# Side-chain substitutions in a minibinder against a recombinase catalytic domain

The target was a resolvase/invertase-type recombinase catalytic domain-containing protein from Thermomonosporaceae, possibly one domain of a larger protein. Its site comprised an exposed strand, a neighboring helix and surrounding loops. Nothing was tested at the bench, so all structures and binding outcomes are model predictions.

Target sequence: MQAIDMPSDGRRKDADGRPVDSFGRHRYPIAIDTEREYAPAAERARRERVTMQWVVQSLTRAYGAGLVVLGPAPGGPPGRTNRPFAQTRQFWLHRESEHDAAEARAAAVDGVGFGVAVRWLLRAYGEGRLDLQVVVVDRRNALR

Starting 64-residue binder: MRVMTAVVNDDGTVSFRPATAEDAREARVIDPENPSPFLRAILDAVNRYADTDGELELDLPEER

In silico complex, binder last:
Amino acid sequence: MQAIDMPSDGRRKDADGRPVDSFGRHRYPIAIDTEREYAPAAERARRERVTMQWVVQSLTRAYGAGLVVLGPAPGGPPGRTNRPFAQTRQFWLHRESEHDAAEARAAAVDGVGFGVAVRWLLRAYGEGRLDLQVVVVDRRNALR
Amino acid sequence: MRVMTAVVNDDGTVSFRPATAEDAREARVIDPENPSPFLRAILDAVNRYADTDGELELDLPEER
């Protein structure tokens, strides 16, 4: 395997030249506080046998669709303290239904940026204030 | 909050879509900390959803 210096030919691109994965998702960096926001959510995700990628994807989609509210933030917006302990994390999100919808709602309804909204959602998930449930509909049995 | 519905189609493939309120009456909620073999296969597919191009074909264990 030879070294690849960020070659555009080694990455999938959409029509606008942005990197995209095989599912049509774009990559979004989010700075997340490790101890207060990320680690509790990651521990819960591990217990629930889901990935953090799926957790963030599901939270952003639900929020942008209006299925969850951020609620009042204790002590105000989460962006003012503990920034030196944040680490940037990469998440693959569908541009329209997950990122853009959530960003638009965050600005219009809650007055915050996309990254802040994700951090609030992750904190709520990790603290047990939000649940992410998968349900099964088995069509093979519905016809019987 | 119900966020995802896994639909097992007649041909054995699994489709994923956002959950709706109507799903609550028709569907089984997965308990991820103690899943049956059938529900564990669905959870594994949920995690692989990001790694596939849409519908998944699963060899699902029979429900008991």

The binder's N-terminal segment and residues 28–30 hydrogen-bonded to the backbone of the target strand around Val135, while its second helix lay against target Arg49 and Trp54. Each variant was compared with the parent sequence, the best design at that point. Residues below are the binder's unless marked as the target's.

## 1. Positions 8, 23, 40 and 52

The substitutions were Val8 to Leu, Asp23 to Lys, Arg40 to Glu and Thr52 to Tyr. Val8 had paired with the target strand, and Thr52 had touched target Phe23. The variant scored far below the parent sequence and had no reliable pose. Leucine's weaker preference for strands may have contributed.

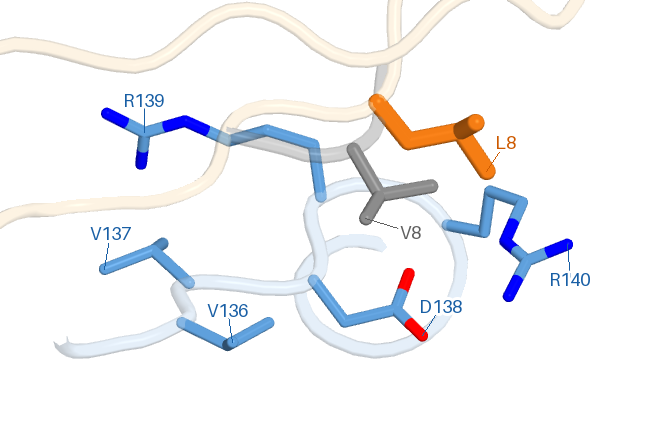
Val8 to Leu near target Val136–Arg140, overlaid on the parent pose, with the old side chain gray, the new orange and the target blue. Dashes in these pictures mark polar contacts in a single prediction; a bond that most other predictions lack is treated as absent in the text.

## 2. Positions 10, 28, 39 and 43

This variant combined Asp10 to Gly, Arg28 to Lys, Leu39 to Met and Leu43 to Val. Arg28 had backbone-bonded to target Val136, and Leu43 had rested against target Arg49. Binding was much less likely, by the model, and placement was uncertain. Valine, being shorter and less suited to helices, possibly weakened the latter contact.

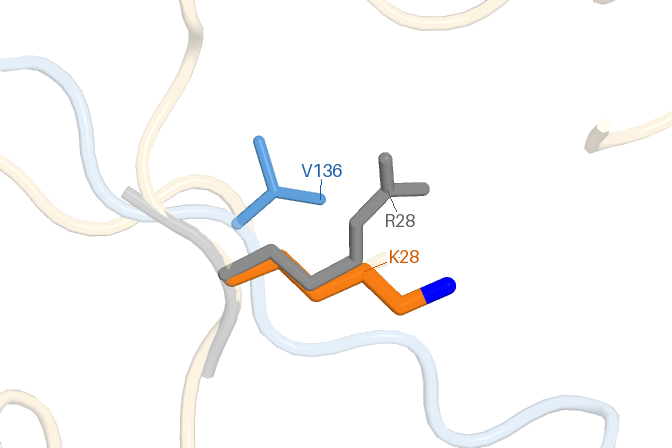
Arg28 to Lys beside target Val136.

## 3. Positions 4, 42, 43 and 46

Met4 to Arg, Ile42 to Leu, Leu43 to Met and Val46 to Ile altered residues touching target Trp54, Val136, Arg49 and Val134. The variant fell far below the parent sequence, with no dependable pose. Adding charge while reshaping this largely nonpolar cluster may have disrupted its fit.

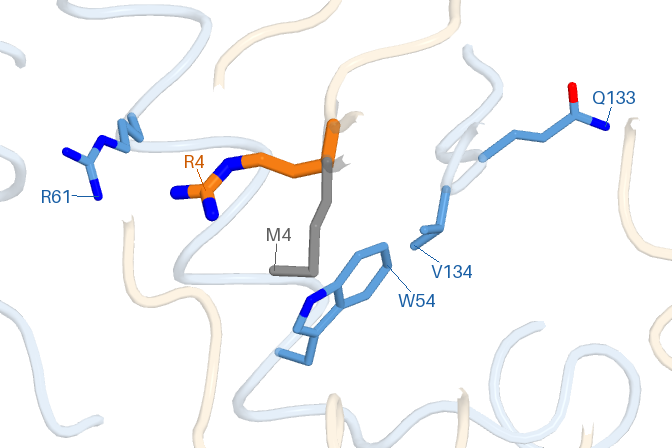
Met4 to Arg near target Trp54, Arg61, Gln133 and Val134.

## 4. Positions 1, 4, 29 and 32

Met1 to Thr, Met4 to Thr, Val29 to Leu and Pro32 to Tyr came together. The methionines had contacted target Ala62, Leu67, Val68 and Trp54. The variant scored below the parent sequence and was not reliably placed. Threonines may have been too short to fill that space.

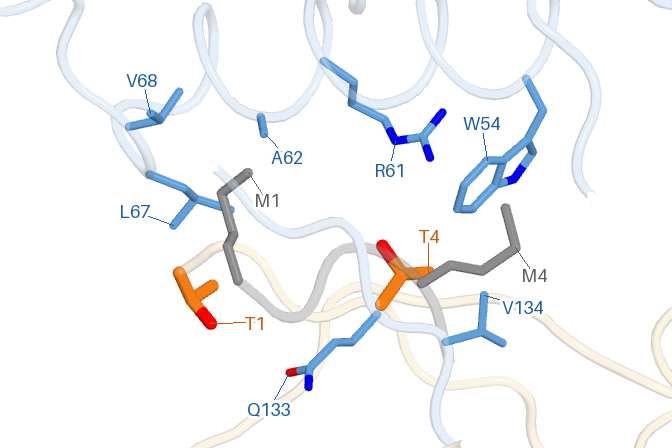
Met1 to Thr and Met4 to Thr near target Trp54, Ala62 and Val68, overlaid on the parent pose.

## 5. Positions 6, 10, 20 and 33

The substitutions were Ala6 to Glu, Asp10 to Ala, Thr20 to Ser and Glu33 to Thr. Ala6 had backbone-bonded to target Val135 and Val137, and Glu33 lay near the like-charged target Glu48. By the model, binding was less likely, and no firm pose emerged. Glutamate at position 6 probably suited its nonpolar surroundings poorly.

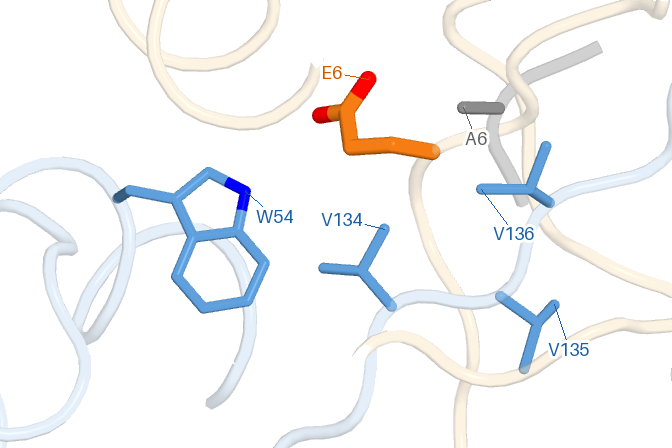
Ala6 to Glu near target Trp54 and Val134–Val136, overlaid on the parent pose.

## 6. Positions 6, 23, 32 and 40

Ala6 to Ile, in the paired strand, accompanied Asp23 to Lys, Pro32 to Ala and Arg40 to Tyr. Pro32 had touched target Glu48, and Arg40 sat near target Arg49. The variant scored far below the parent sequence, its placement unresolved. Any relief of arginine–arginine repulsion was apparently outweighed.

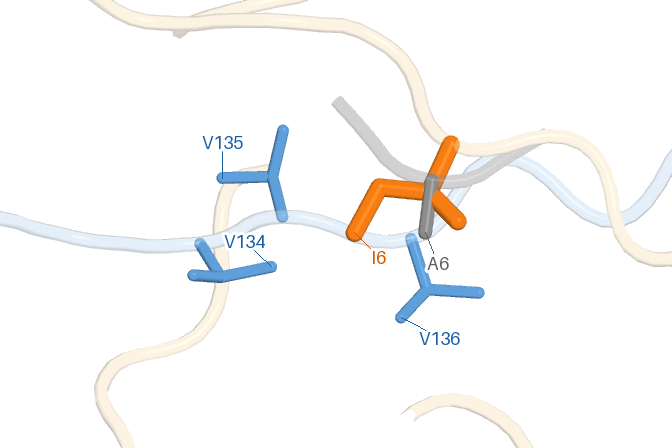
Ala6 to Ile near target Val134–Val136, overlaid on the parent pose.

## 7. Positions 2, 6, 27 and 30

Arg2 to Met, Ala6 to Ile, Ala27 to Tyr and Ile30 to Leu all affected residues contacting the target strand. The model made binding far less likely and gave no trustworthy pose. Both Ile6 variants had now fared badly, suggesting limited room there, although neither isolated that substitution.

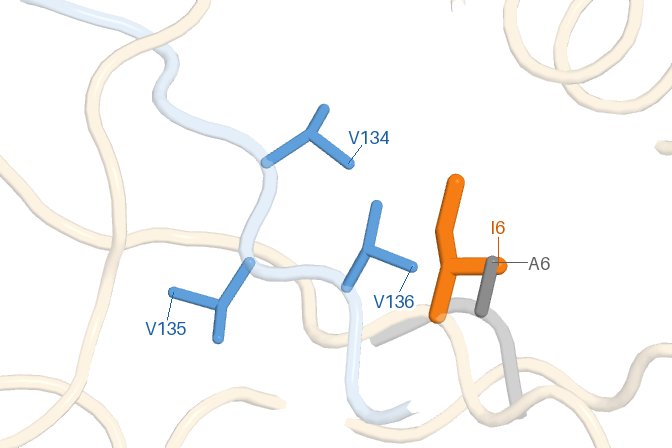
Ala6 to Ile beside target Val134–Val136.

## 8. Positions 8, 27, 28 and 29

The substitutions were Val8 to Ile, Ala27 to Gly, Arg28 to Tyr and Val29 to Ala. Val8 had touched target Asp138 and Arg140, while Ala27 and Val29 flanked target Val135. The variant scored above the parent sequence and replaced it.

Ile8 and Tyr28 kept their backbone bonds, and both gained packing against target Val136. Gly27 and Ala29 made less contact, while Asp53 gained a salt bridge to target Arg61. Better coverage of the nonpolar target Val136 plausibly helped, with isoleucine retaining the β-branching that suits strands.

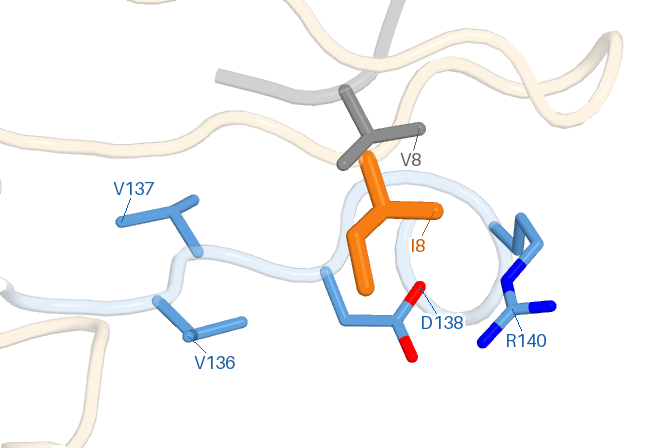
Val8 to Ile near target Val136, Val137, Asp138 and Arg140.

## 9. Positions 2, 29, 40 and 47

This variant carried Arg2 to Ala, Ala29 to Met, Arg40 to Glu and Asn47 to Lys. Arg2 had lain across target Gln133 and Val135, and Asn47 had hydrogen-bonded to the backbone of target Arg49 and Thr51. It scored far below the parent sequence, without a reliable pose. Lysine probably could not reproduce the short amide's bonds.

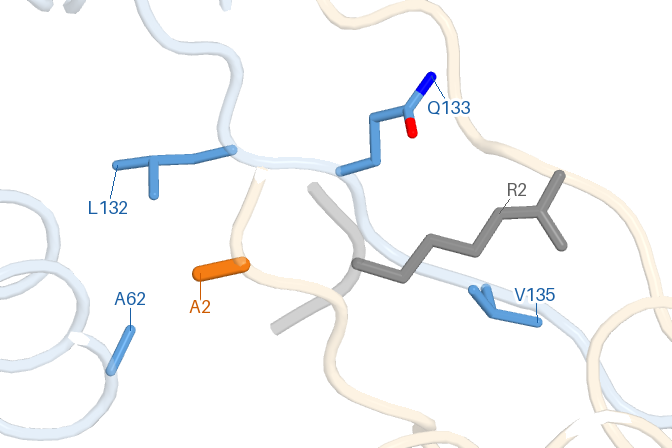
Arg2 to Ala near target Gln133 and Val135, overlaid on the parent pose.

## 10. Positions 1, 28, 50 and 51

Met1 to Lys, Tyr28 to Ile, Ala50 to Ile and Asp51 to His were combined. Met1 had touched target Ala62 and Val68, Ala50 had met target Trp54, and Asp51 had salt-bridged target Arg25. Binding was much less likely, by the model, and the pose was uncertain. Charge at position 1 or crowding at 50 could be responsible.

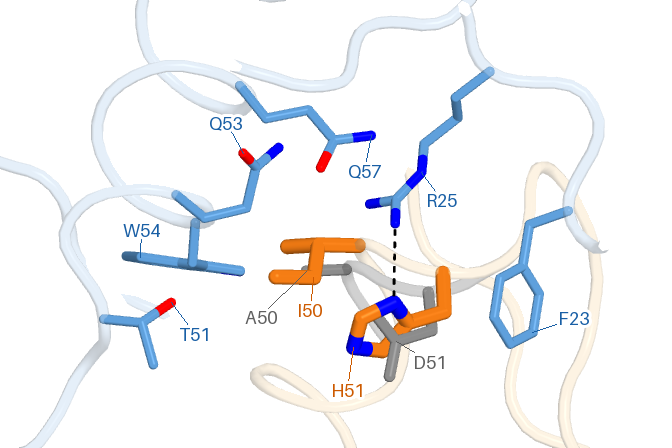
Ala50 to Ile and Asp51 to His near target Phe23, Arg25, Trp54 and Gln57.

## 11. Positions 6, 28, 29 and 46

The substitutions were Ala6 to Gln, Tyr28 to Arg, Ala29 to Pro and Val46 to Leu. All four original residues had contacted the target strand, and Val46 also target Trp54. The variant scored far below the parent sequence, with no settled placement. Proline may have distorted the strand-binding loop, and position 6 had again been enlarged.

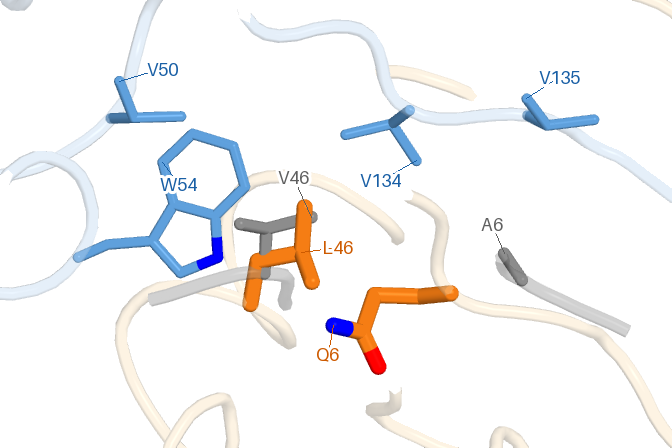
Ala6 to Gln and Val46 to Leu near target Trp54, Val134 and Val135, overlaid on the parent pose.

## 12. Positions 1, 8, 35 and 53

Met1 to Phe and Ile8 to Gln changed both ends of the paired segment, alongside Pro35 to Glu and Asp53 to Pro. Asp53 had contacted target Arg61 and His94. By the model, this variant was far less likely to bind.

Phe1 added contact with target Leu132, but Gln8 lost target Val136 and Pro53 made no lasting contact. With the backbone pairing intact at positions 1 and 8, the lost packing and salt bridge were plausible causes.

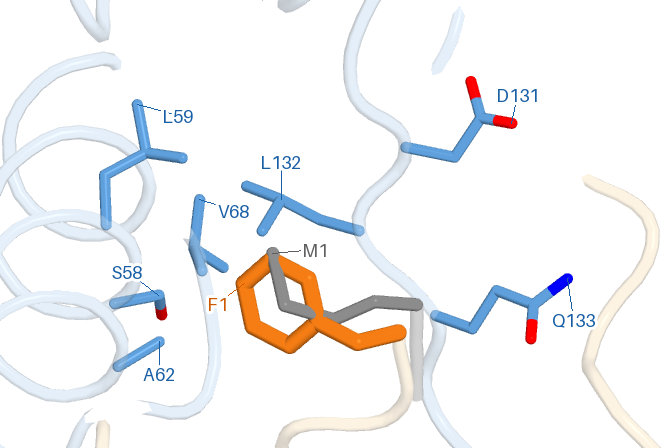
Met1 to Phe near target Ala62, Val68 and Leu132.

## 13. Positions 4, 28, 32 and 51

The substitutions were Met4 to Gln, Tyr28 to Arg, Pro32 to Lys and Asp51 to Gln. The old residues had touched target Trp54, Val136, Glu48 and Arg25, respectively. The variant scored far above the parent sequence and succeeded it.

Lys32 salt-bridged target Glu48 and hydrogen-bonded to the backbone of target Leu132. Gln4 added a backbone bond to target Gln133, while Gln51 traded its salt bridge for contacts with target Trp54, Gln57 and His94. Arg28 kept only its backbone bond, suggesting that the tyrosine packing was dispensable. The new polar bonds probably helped, though no substitution could be credited alone.

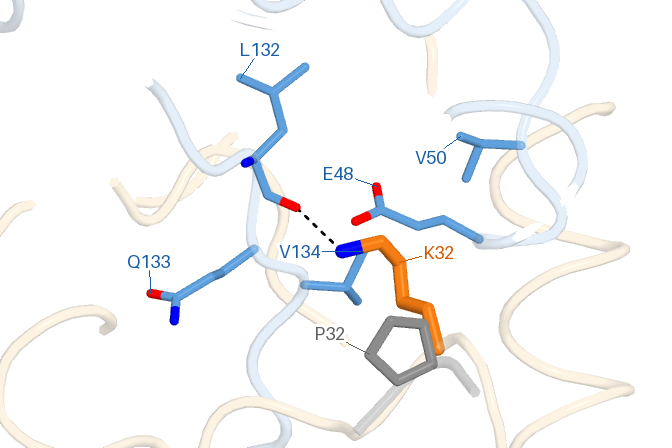
Pro32 to Lys near target Glu48, Val50 and Leu132.

## 14. Positions 8, 10, 17 and 46

Ile8 to Lys, Asp10 to Ala, Arg17 to Leu and Val46 to Leu came together. Ile8 had touched target Val136 and Arg140, and Val46 target Trp54. The model rated binding far less likely and found no dependable pose. Lys8 may have been repelled by the nearby target arginines.

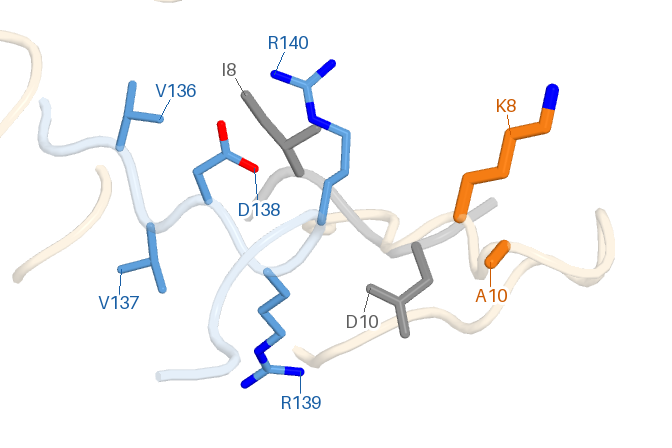
Ile8 to Lys and Asp10 to Ala near target Val136–Arg140, overlaid on the parent pose.

## 15. Positions 4, 8, 17 and 51

This variant combined Gln4 to Ala, Ile8 to Arg, Arg17 to Ala and Gln51 to Leu. The glutamines had touched target Val134 and Gln57, and Arg17 lay near target Arg139. It scored far below the parent sequence and was not reliably placed. Removing one repulsion may simply have been offset by creating another at position 8.

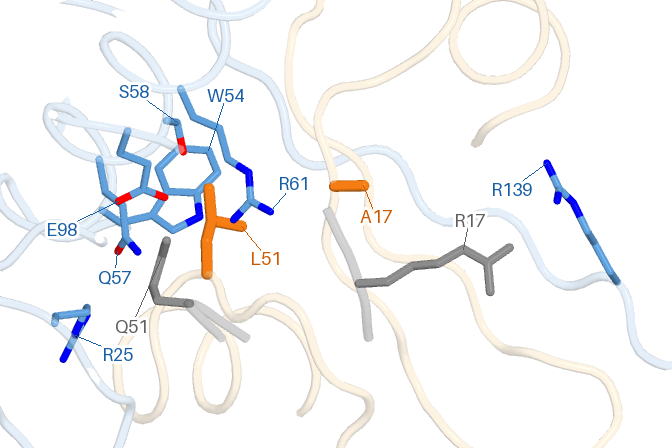
Gln51 to Leu and Arg17 to Ala with target Trp54, Gln57 and Arg139.

## 16. Positions 7, 29, 33 and 43

The substitutions were Val7 to Asn, Ala29 to Asn, Glu33 to Asp and Leu43 to Glu. Glu33 had salt-bridged target Arg47, and Leu43 had rested on target Arg49. Binding became much less likely, by the model, with no firm pose. Aspartate's shorter reach or the loss of nonpolar side chains may have mattered.

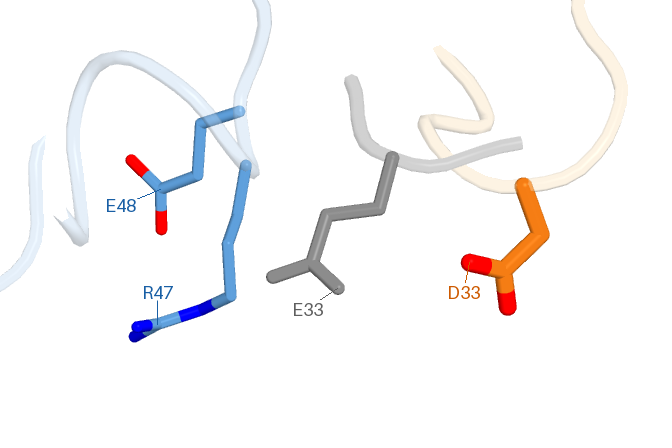
Glu33 to Asp beside target Arg47 and Glu48.

## 17. Positions 1, 23, 27 and 32

Met1 to Ala, Asp23 to Val, Gly27 to Leu and Lys32 to Gln were combined. Met1 had touched target Ala62, Val68 and Leu132, and Lys32 had paired with target Glu48. The variant scored far below the parent sequence, its placement uncertain. Losing both nonpolar packing and a salt bridge was a likely explanation.

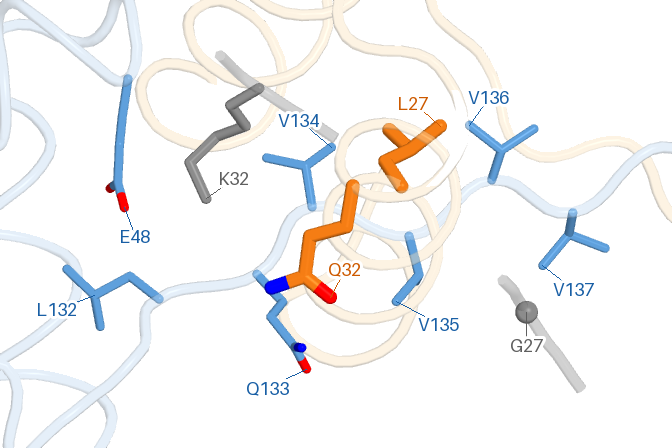
Lys32 to Gln and Gly27 to Leu near target Glu48 and Leu132–Val137, overlaid on the parent pose.

## What the predictions favor

Variant 13 was the best overall, scoring far above the starting design with a confidently predicted interface. It carried Gln4, Ile8, Gly27, Ala29, Lys32 and Gln51, with position 28 restored to arginine.

Final sequence: MRVQTAVINDDGTVSFRPATAEDAREGRAIDKENPSPFLRAILDAVNRYAQTDGELELDLPEER

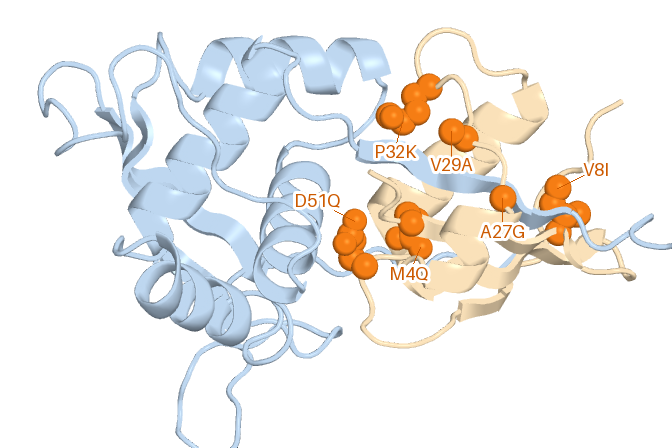
The final complex, with the target pale blue, the binder pale orange and side chains differing from the start as orange spheres.

Because substitutions always came in groups, these preferences are inferences. The predictions favored backbone pairing with target Asp131–Arg139 through positions 1, 3, 4, 6, 8, 28 and 30. Around it, they favored a long nonpolar residue at 1, alanine at 6, a β-branched one at 8 and small ones at 27 and 29. Ile30 covered target Val134 and Val136, Val3 and Val46 met target Trp54, and Leu43 lay against target Arg49.

At the polar edges, the predictions favored glutamines at 4 and 51, Asn47 for bonding to the target backbone, and complementary charges: Lys32 for target Glu48, Glu33 for target Arg47 and Asp53 for target Arg61. They argued against enlarging position 6, placing positive charge at 8, shortening or charging position 1, and giving up those salt bridges.